The target is a CARD domain-containing protein from Salmonidae, possibly a single domain of it: LPGCSRELTDFKKYKHFVDHHRTALIDRVSQVEPLLDRLLERGIIIQNAYSEVRANRTNQKKMRELFDGPLKACGPKGKDIFLDILMDLEPFLISDLKGE

The starting binder is a 125-residue nanobody: QVQLVETGGGLVQAGGSLRLSCAASGRTIKLYSMAWFRQAPGTEREFVALIDDDGDTMYADSVKGRFVISRDNDKNMAYLQMNSLKSEDTAIYYCGASVSLNWRDPDDQDSYLYWGQGTQVTVSS

Structure prediction before any mutation:
Amino acid sequence: LPGCSRELTDFKKYKHFVDHHRTALIDRVSQVEPLLDRLLERGIIIQNAYSEVRANRTNQKKMRELFDGPLKACGPKGKDIFLDILMDLEPFLISDLKGE
Amino acid sequence: QVQLVETGGGLVQAGGSLRLSCAASGRTIKLYSMAWFRQAPGTEREFVALIDDDGDTMYADSVKGRFVISRDNDKNMAYLQMNSLKSEDTAIYYCGASVSLNWRDPDDQDSYLYWGQGTQVTVSS
């Protein structure tokens, strides 16, 4: 309901959005090369990680290595930036995941 | 990248009203939470109000009942209607944007990825 406060709940957000939707993001992100370029530009990943991830053959392997390596090591701000980039590159995917 | 520009600040007498606007460009704000913070001299930036991407709002206790945050995604705008202004509302007001506040504290500046440059609001007695 628009305008409603949070409901009374023992709700705790243990996982960042990108961690919660890891599987869907690995399977469905198509613009992986631009994503990696943006992550490097924003300083979320360093050159070595960028090169290692790009060396993978498929988008799914690139995304899996990204999640298992540099994203695992970054804090909540880094994951916010990762999601921010996805909202630009994959807005329908992110909107779909937020609604479902 | 999202650029945010605040307008609508100025000098107003106590008891008066102002409407602040935050114009976003570069990307639609549709999926972002939008917030207003303010900063008076010698203080830290203080949370004022938030509206998330579903339209849910939150207000600092000091402004509840006097301020109304809203958004217009079609115009890529967020707004802060400020009524019954007091001298203690004098500050630079900043618009901020965040990708998600369910995982971050909404009153923490670090939860926001983008900021405008601010607009001065001065409330005279």
């Amino acid at each position: 309901l628009p305008g409603c406060s949070r409901e009374l709940t023992d709700f705790k957000k243990y996982k960042h959005f990108v961690d919660h939707h890891r599987t869907a993001l690995i399977d469905r992100v198509s613009q992986v090369e631009p994503l990696l370029d943006r992550l490097l530009e924003r300083g979320i990943i360093i050159q070595n990680a960028y090169s290692e991830v790009r060396a993978n053959r498929t988008n799914q392997k690139k995304m899996r290595e990204l999640f298992d390596g540099p994203l695992k090591a970054c804090g909540p701000k880094g994951k916010d930036i990762f999601l921010d980039i996805l909202m630009d590159l994959e807005p329908f995917l992110i909107s779909d995941l937020k609604g479902e | 990248q999202v650029q945010l520009v605040e307008t609508g600040g100025g000098l107003v007498q106590a008891g008066g009203s102002l409407r602040l606007s935050c114009a976003a460009s570069g990307r639609t704000i549709k999926l972002y939470s939008m917030a207003w913070f303010r900063q008076a001299p010698g203080t830290e930036r203080e949370f004022v109000a938030l509206i998330d991407d579903d339209g849910d709002t939150m207000y600092a206790d000091s402004v509840k009942g006097r301020f109304v945050i809203s958004r217009d995604n079609d115009k890529n705008m967020a707004y802060l209607q400020m009524n019954s202004l007091k001298s203690e509302d004098t500050a630079i007001y900043y618009c901020g944007a965040s990708v998600s506040l369910n995982w971050r504290d909404p009153d923490d500046q670090d939860s926001y990825l983008y900021w405008g440059q601010g607009t001065q609001v001065t409330v005279s007695s």

The site is a largely helical surface. On the target, acidic D80, D84 and D88 lie beside hydrophobic L83, M87 and I94, with K77, K98, H16 and F17 around them. The nanobody meets this surface with CDR1 (R27, L31, Y32), CDR2 (D53, D56, M58) and CDR3 (V99, W103, R104, D110, L113, Y114). Numbering runs sequentially along each chain and follows no antibody scheme.

All structures and binding effects here come from computation, not from experiment. Every mutation is in the binder, and each design is built on and compared with the baseline, the best design so far.

The first design, L31V/Y114F, ranks lower than the starting sequence. In CDR1, L31 reaches target M87, I94 and S95, whereas the shorter valine reaches only M87. In CDR3, phenylalanine still rests against target D84 but lacks the hydroxyl with which Y114 hydrogen-bonds to it. Binder R27, Y32 and D110 also lose contacts. Either mutation could account for the decline, and neither is kept.

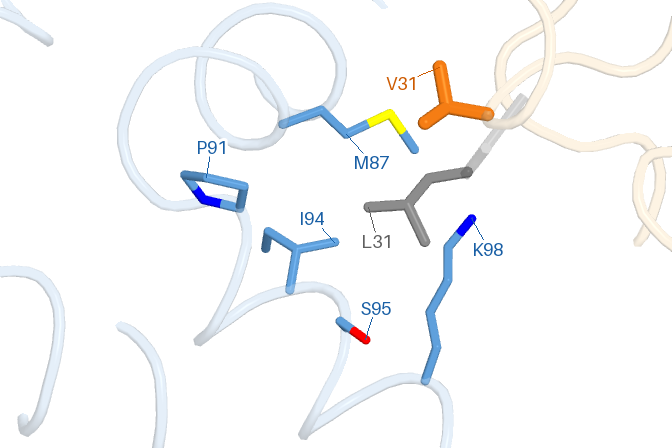
L31V beside target M87, I94 and S95, with the old side chain in gray, the new one in orange and target residues in blue. Dashes in these pictures mark polar contacts in a single prediction; the description keeps to bonds found in a majority of the models.

V99T/D110Q is predicted to weaken binding. V99, in CDR3, lies against target D80, L83, D84 and M87. Threonine is similar in size and adds a hydrogen bond to the D80 backbone, but it brings a polar group into partly hydrophobic surroundings. Meanwhile, neutral Q110 gives up the salt bridge and backbone hydrogen bond that D110 makes with target K77. A new hydrogen bond does not guarantee a net gain.

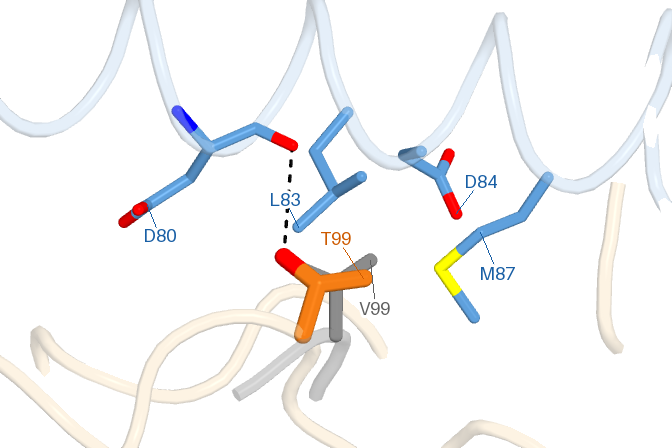
V99T among target D80, L83, D84 and M87.

Y32W/G55W is predicted to be advantageous and becomes the baseline. Tryptophan at 32 preserves the hydrogen bond to target D84, presumably through its ring NH, while losing tyrosine's contact with M87. Next door, binder L31 gains contact with target P91. In CDR2, G55 only grazes target P2 and G3, and W55 finds no lasting partner. The larger ring at 32 may reseat CDR1, but the contacts do not clearly explain the gain.

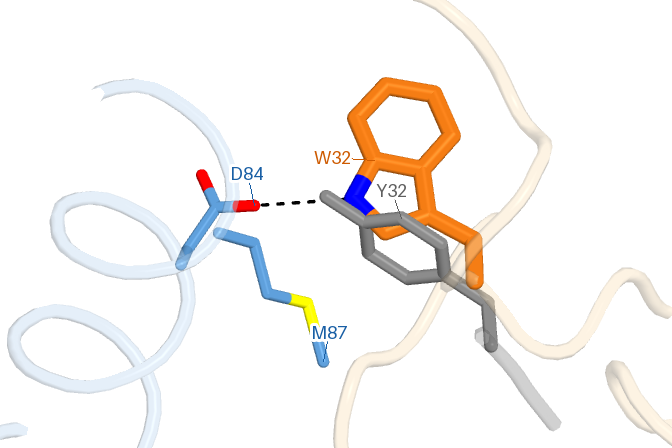
Y32W with target D84 and M87.

With D110Q/Y114N, the design ranks far lower. Q110 loses the backbone hydrogen bond to target K77, and the short N114 neither hydrogen-bonds to target D84 nor lies against it. D110Q also appeared in an earlier, smaller decline, which casts suspicion on Y114N, although the baseline and the accompanying mutation both differ.

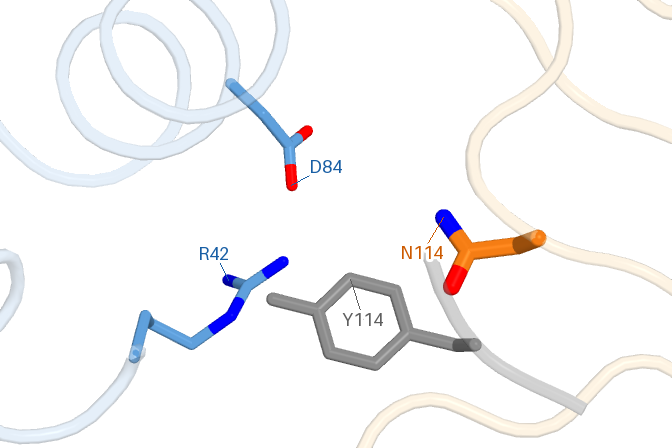
Y114N near target R42 and D84.

D107G/L113R is a much poorer predicted binder, and its complex cannot be modelled reliably. D107 has no persistent target contact, though glycine there could loosen CDR3. L113 nestles among target K77, D80, I81 and D84. Arginine might seem suited to the two aspartates, but it would also put a long, charged side chain beside a lysine and an isoleucine.

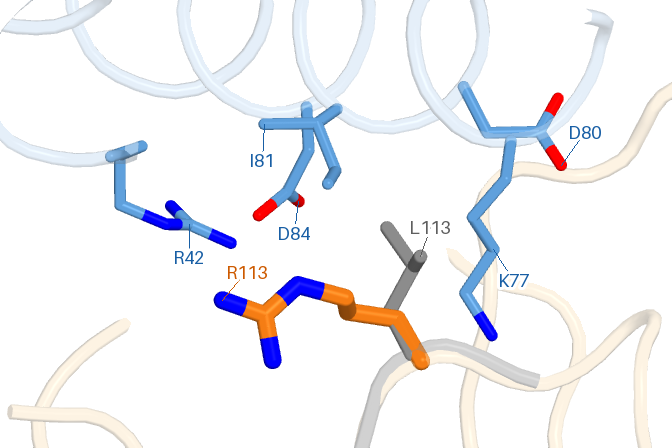
L113R, laid onto the earlier design's pose, with target K77, D80, I81 and D84.

L31F/L101G ranks higher, and both mutations join Y32W/G55W in the baseline. Like leucine, F31 contacts target M87, P91, I94 and S95. It also lies against target K98, in place of a backbone hydrogen bond to that residue. A broad nonpolar ring plausibly covers this patch more fully. Position 101 makes no lasting target contact before or after, but glycine could change how CDR3 bends, so the credit cannot go to F31 alone.

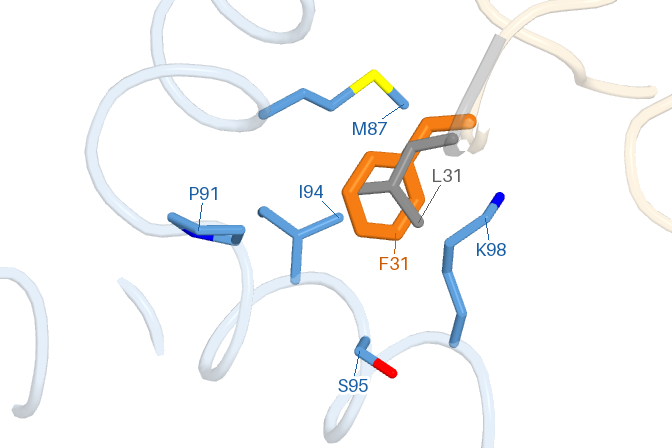
L31F against target M87, P91, I94, S95 and K98.

M58L/L113F is predicted to be severely damaging, leaving the binder's placement uncertain. By this point M58, in CDR2, has no regular contact with the target, so attention falls on L113. Phenylalanine keeps the hydrophobic character, but its rigid ring may not fit the space leucine occupies beside target I81. An effect of M58L within the nanobody remains possible.

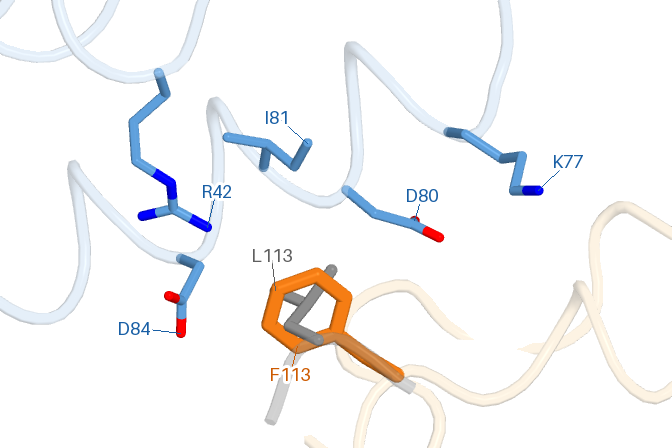
L113F near target K77, D80, I81 and D84.

The next design, W32K/R104Q, ranks far below the baseline and yields no dependable model of the complex. Both mutations alter partners of the target's aspartates: W32 hydrogen-bonds to D84, and R104 forms a salt bridge with D80. Glutamine cannot supply arginine's charge, and a flexible lysine, though complementary to D84, may be a poor structural substitute for tryptophan.

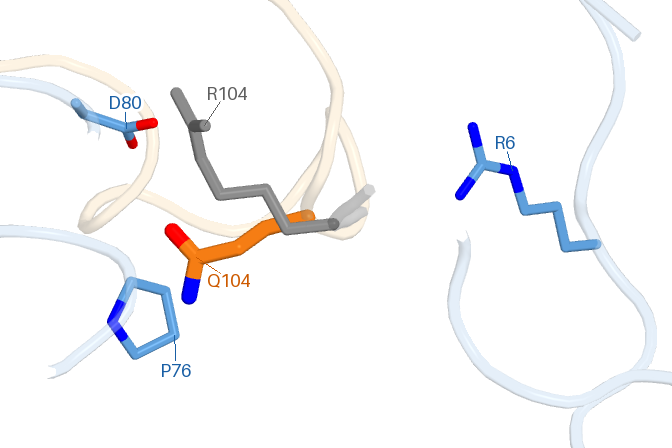
R104Q, laid onto the earlier design's pose, near target R6, P76 and D80.

For F31L/S98F, predicted binding is much weaker, and the binder has no well-defined position. Leucine at 31 served in earlier baselines, so its return seems unlikely to explain so large a drop. Binder S98 only brushes target D80, and a bulky ring at this point near the base of CDR3 may crowd the loop or the interface.

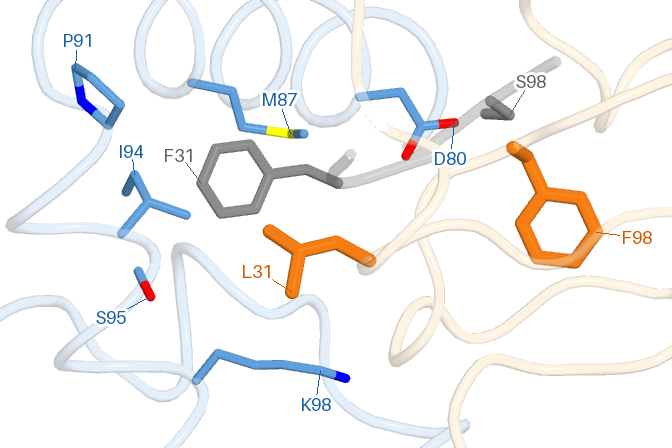
F31L and S98F with target D80, M87, P91, I94 and K98.

S98D/Y112D is also a far poorer predicted binder, with no trustworthy binding mode. Neither original residue does much at the interface: binder S98 skims target D80, and Y112 skims target K77. However, the mutations add negative charge near an already acidic helix, so repulsion is a reasonable guess. Losing the tyrosine ring could also unsettle CDR3.

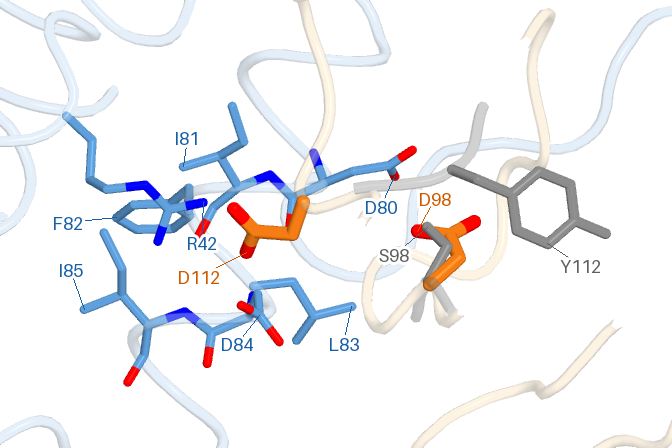
Y112D and S98D, laid onto the earlier design's pose, near target R42, D80, I81 and D84.

F31I/D110E is predicted to weaken binding sharply. The branched I31 touches target L83, M87 and K98 but leaves P91, I94 and S95. E110 keeps the negative charge yet loses the backbone hydrogen bond to target K77. Elsewhere, binder R27 loses its salt bridge to target D88, and W32 its hydrogen bond to D84. New contacts with target L8 and F11 apparently do not compensate.

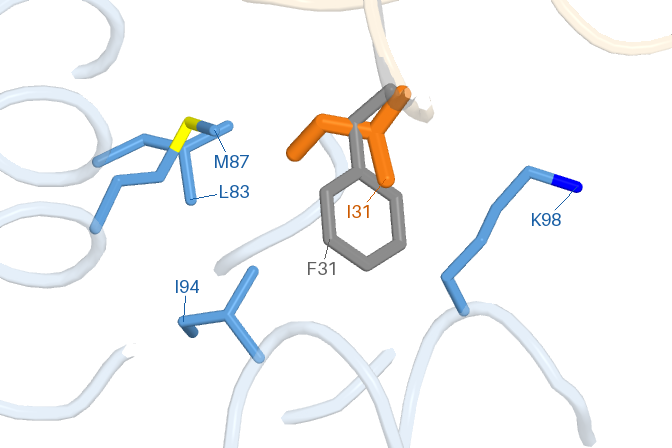
F31I, with the old binder laid onto the new pose, beside target L83, M87, I94 and K98.

R104Y/Y112R ranks much lower, and the modelled complex is unreliable. Tyrosine at 104 cannot form the salt bridge to target D80. Arginine at 112 restores the binder's overall charge, but at a position that approaches target K77, another positive residue. Where a charge sits probably matters more than the total.

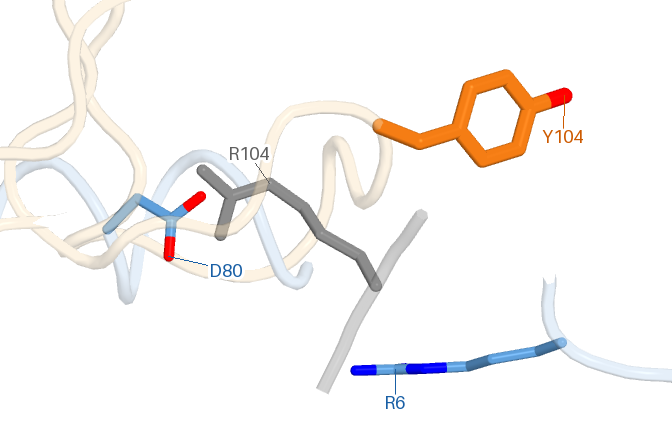
R104Y, laid onto the earlier design's pose, with target R6 and D80.

R27K/R104K is predicted to be strongly damaging. The direct contacts do not explain this, since K27 retains the salt bridges to target D84 and D88, and K104 retains the one to D80. The clue lies next door: binder W103 loses its contacts with target H16 and F17, while N102 moves against H16. Arginine's shape may help position the loops in a way that charge alone cannot.

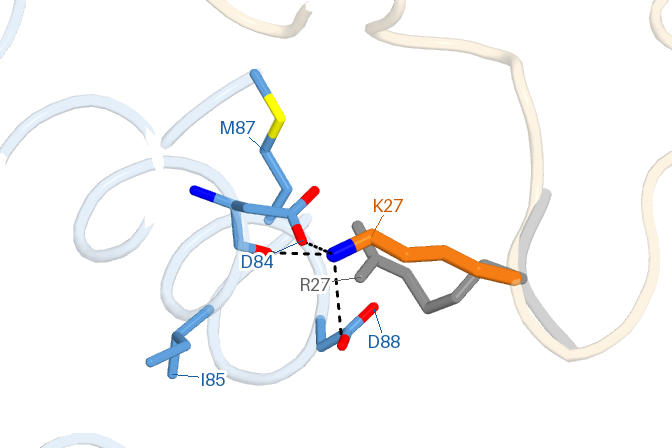
R27K beside target D84, M87 and D88.

S100N/L113P falls far down the ranking, without a convincing docked arrangement. Binder S100 has no stable contact to lose. Proline at 113 removes the side chain that reaches target K77, D80, I81 and D84, and it constrains the backbone as well. That makes it the likelier cause, though the pair is not separated.

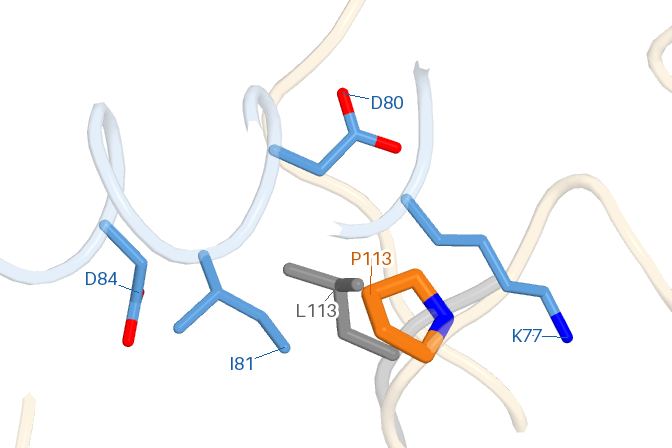
L113P with target K77, D80, I81 and D84.

R27T/F31Y makes a much poorer predicted binder whose position on the target is unresolved. Threonine is too short and lacks the charge to reproduce the salt bridges from R27 to target D84 and D88. Tyrosine keeps the ring at 31 but adds a hydroxyl near a largely nonpolar patch. Because R27 is lost too, this says little about tyrosine alone.

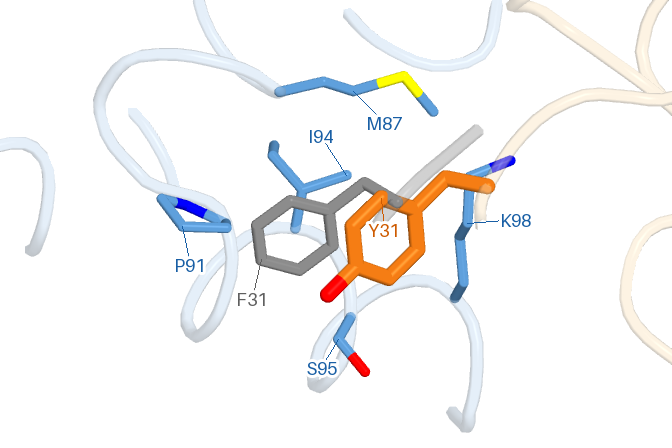
F31Y near target M87, P91, I94, S95 and K98.

With F31T/D53N, predicted binding weakens greatly. The small, polar T31 leaves the target's M87, P91 and I94 patch and instead contacts target K98 and E100. Neutral N53 loses the CDR2 salt bridge to target K98. The whole binder shifts, forming some new hydrogen bonds but breaking the links from R27 to target D88 and from W32 to target D84.

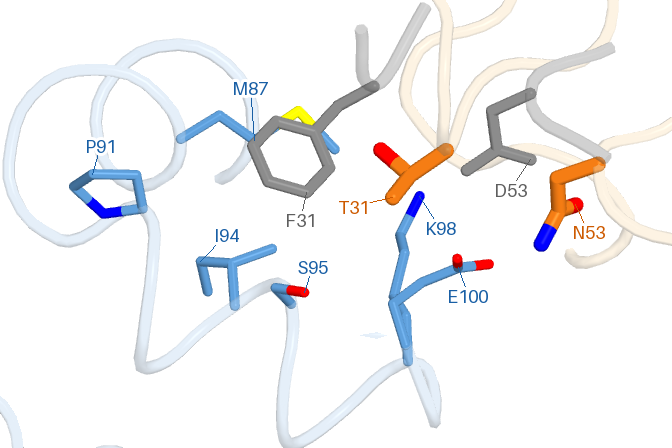
F31T and D53N with target M87, P91, I94, K98 and E100.

V99I/Y112H ranks far lower, and no reliable complex emerges. Isoleucine adds just one carbon, but V99 already sits closely among target D80, L83, D84 and M87, and there may be no spare room. Y112 makes only glancing contact with target K77, so any cost of histidine there may be structural.

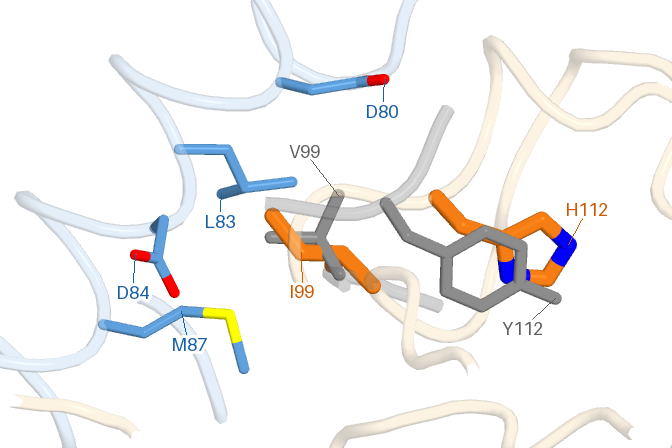
V99I and Y112H with target D80, L83, D84 and M87.

R104M/D105T is predicted to be very damaging. In the baseline, these CDR3 neighbors form complementary salt bridges, R104 with target D80 and D105 with target K13. Both replacements are uncharged, and neither keeps a lasting target contact. Methionine offers a long side chain but nothing to pair with an aspartate.

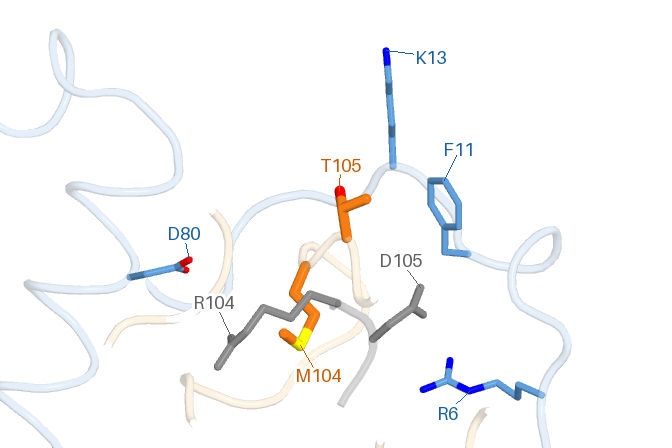
R104M and D105T near target R6, F11, K13 and D80.

N102G/W103P is a far poorer predicted binder. N102 rests against target Y14, while W103 hydrogen-bonds to target H16 and D80 and lies against H16, F17 and L83. Glycine and proline keep none of this. The binder shifts, and even F31 leaves target M87, P91 and I94, suggesting that this stretch of CDR3 helps hold the whole interface in place.

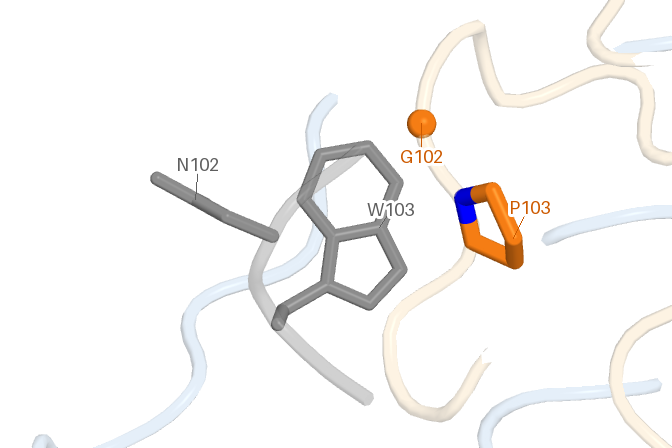
W103P and N102G, with the old binder laid onto the new pose and no target residue close enough to draw.

The best design overall is therefore L31F/Y32W/G55W/L101G, which ranks far higher than the start and has a confidently predicted interface: QVQLVETGGGLVQAGGSLRLSCAASGRTIKFWSMAWFRQAPGTEREFVALIDDDWDTMYADSVKGRFVISRDNDKNMAYLQMNSLKSEDTAIYYCGASVSGNWRDPDDQDSYLYWGQGTQVTVSS

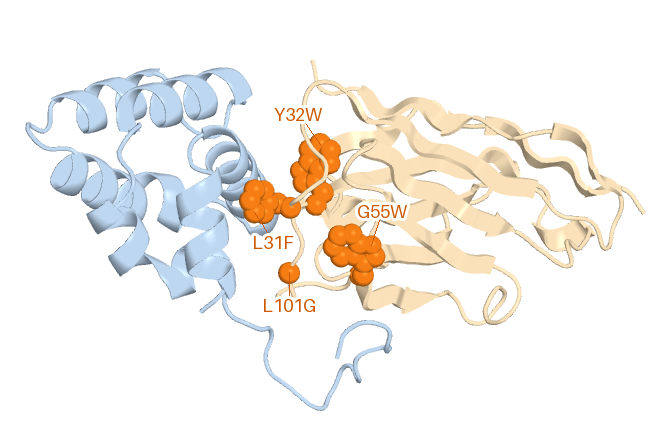
The final complex, with the target in pale blue, the binder in pale orange and the side chains that differ from the start as orange spheres.

Because the mutations came in pairs, preferences at single positions remain inferences. The predictions favor a binder that surrounds the target's acidic helix with arginines and aromatic hydrogen-bond donors: R27 for D84 and D88, R104 for D80, and W32 and Y114 for D84. They favor hydrophobic side chains of the right shape, with phenylalanine at 31 over target M87, P91 and I94, compact valine at 99, leucine at 113, and tryptophan at 103 against target H16, F17 and L83. Around the edge, binder D53, D105 and D110 meet target K98, K13 and K77, respectively. W55 and G101 belong to the favored design but have no clear contact role.

The predictions disfavor removing these charges or hydrogen-bond donors, shrinking the side chain at 31, adding bulk at binder positions 98, 99 or 113, and placing more acid near target D80. Even swaps that preserve charge, such as arginine to lysine, fare poorly here, so this target appears to want a match in shape as well as in charge.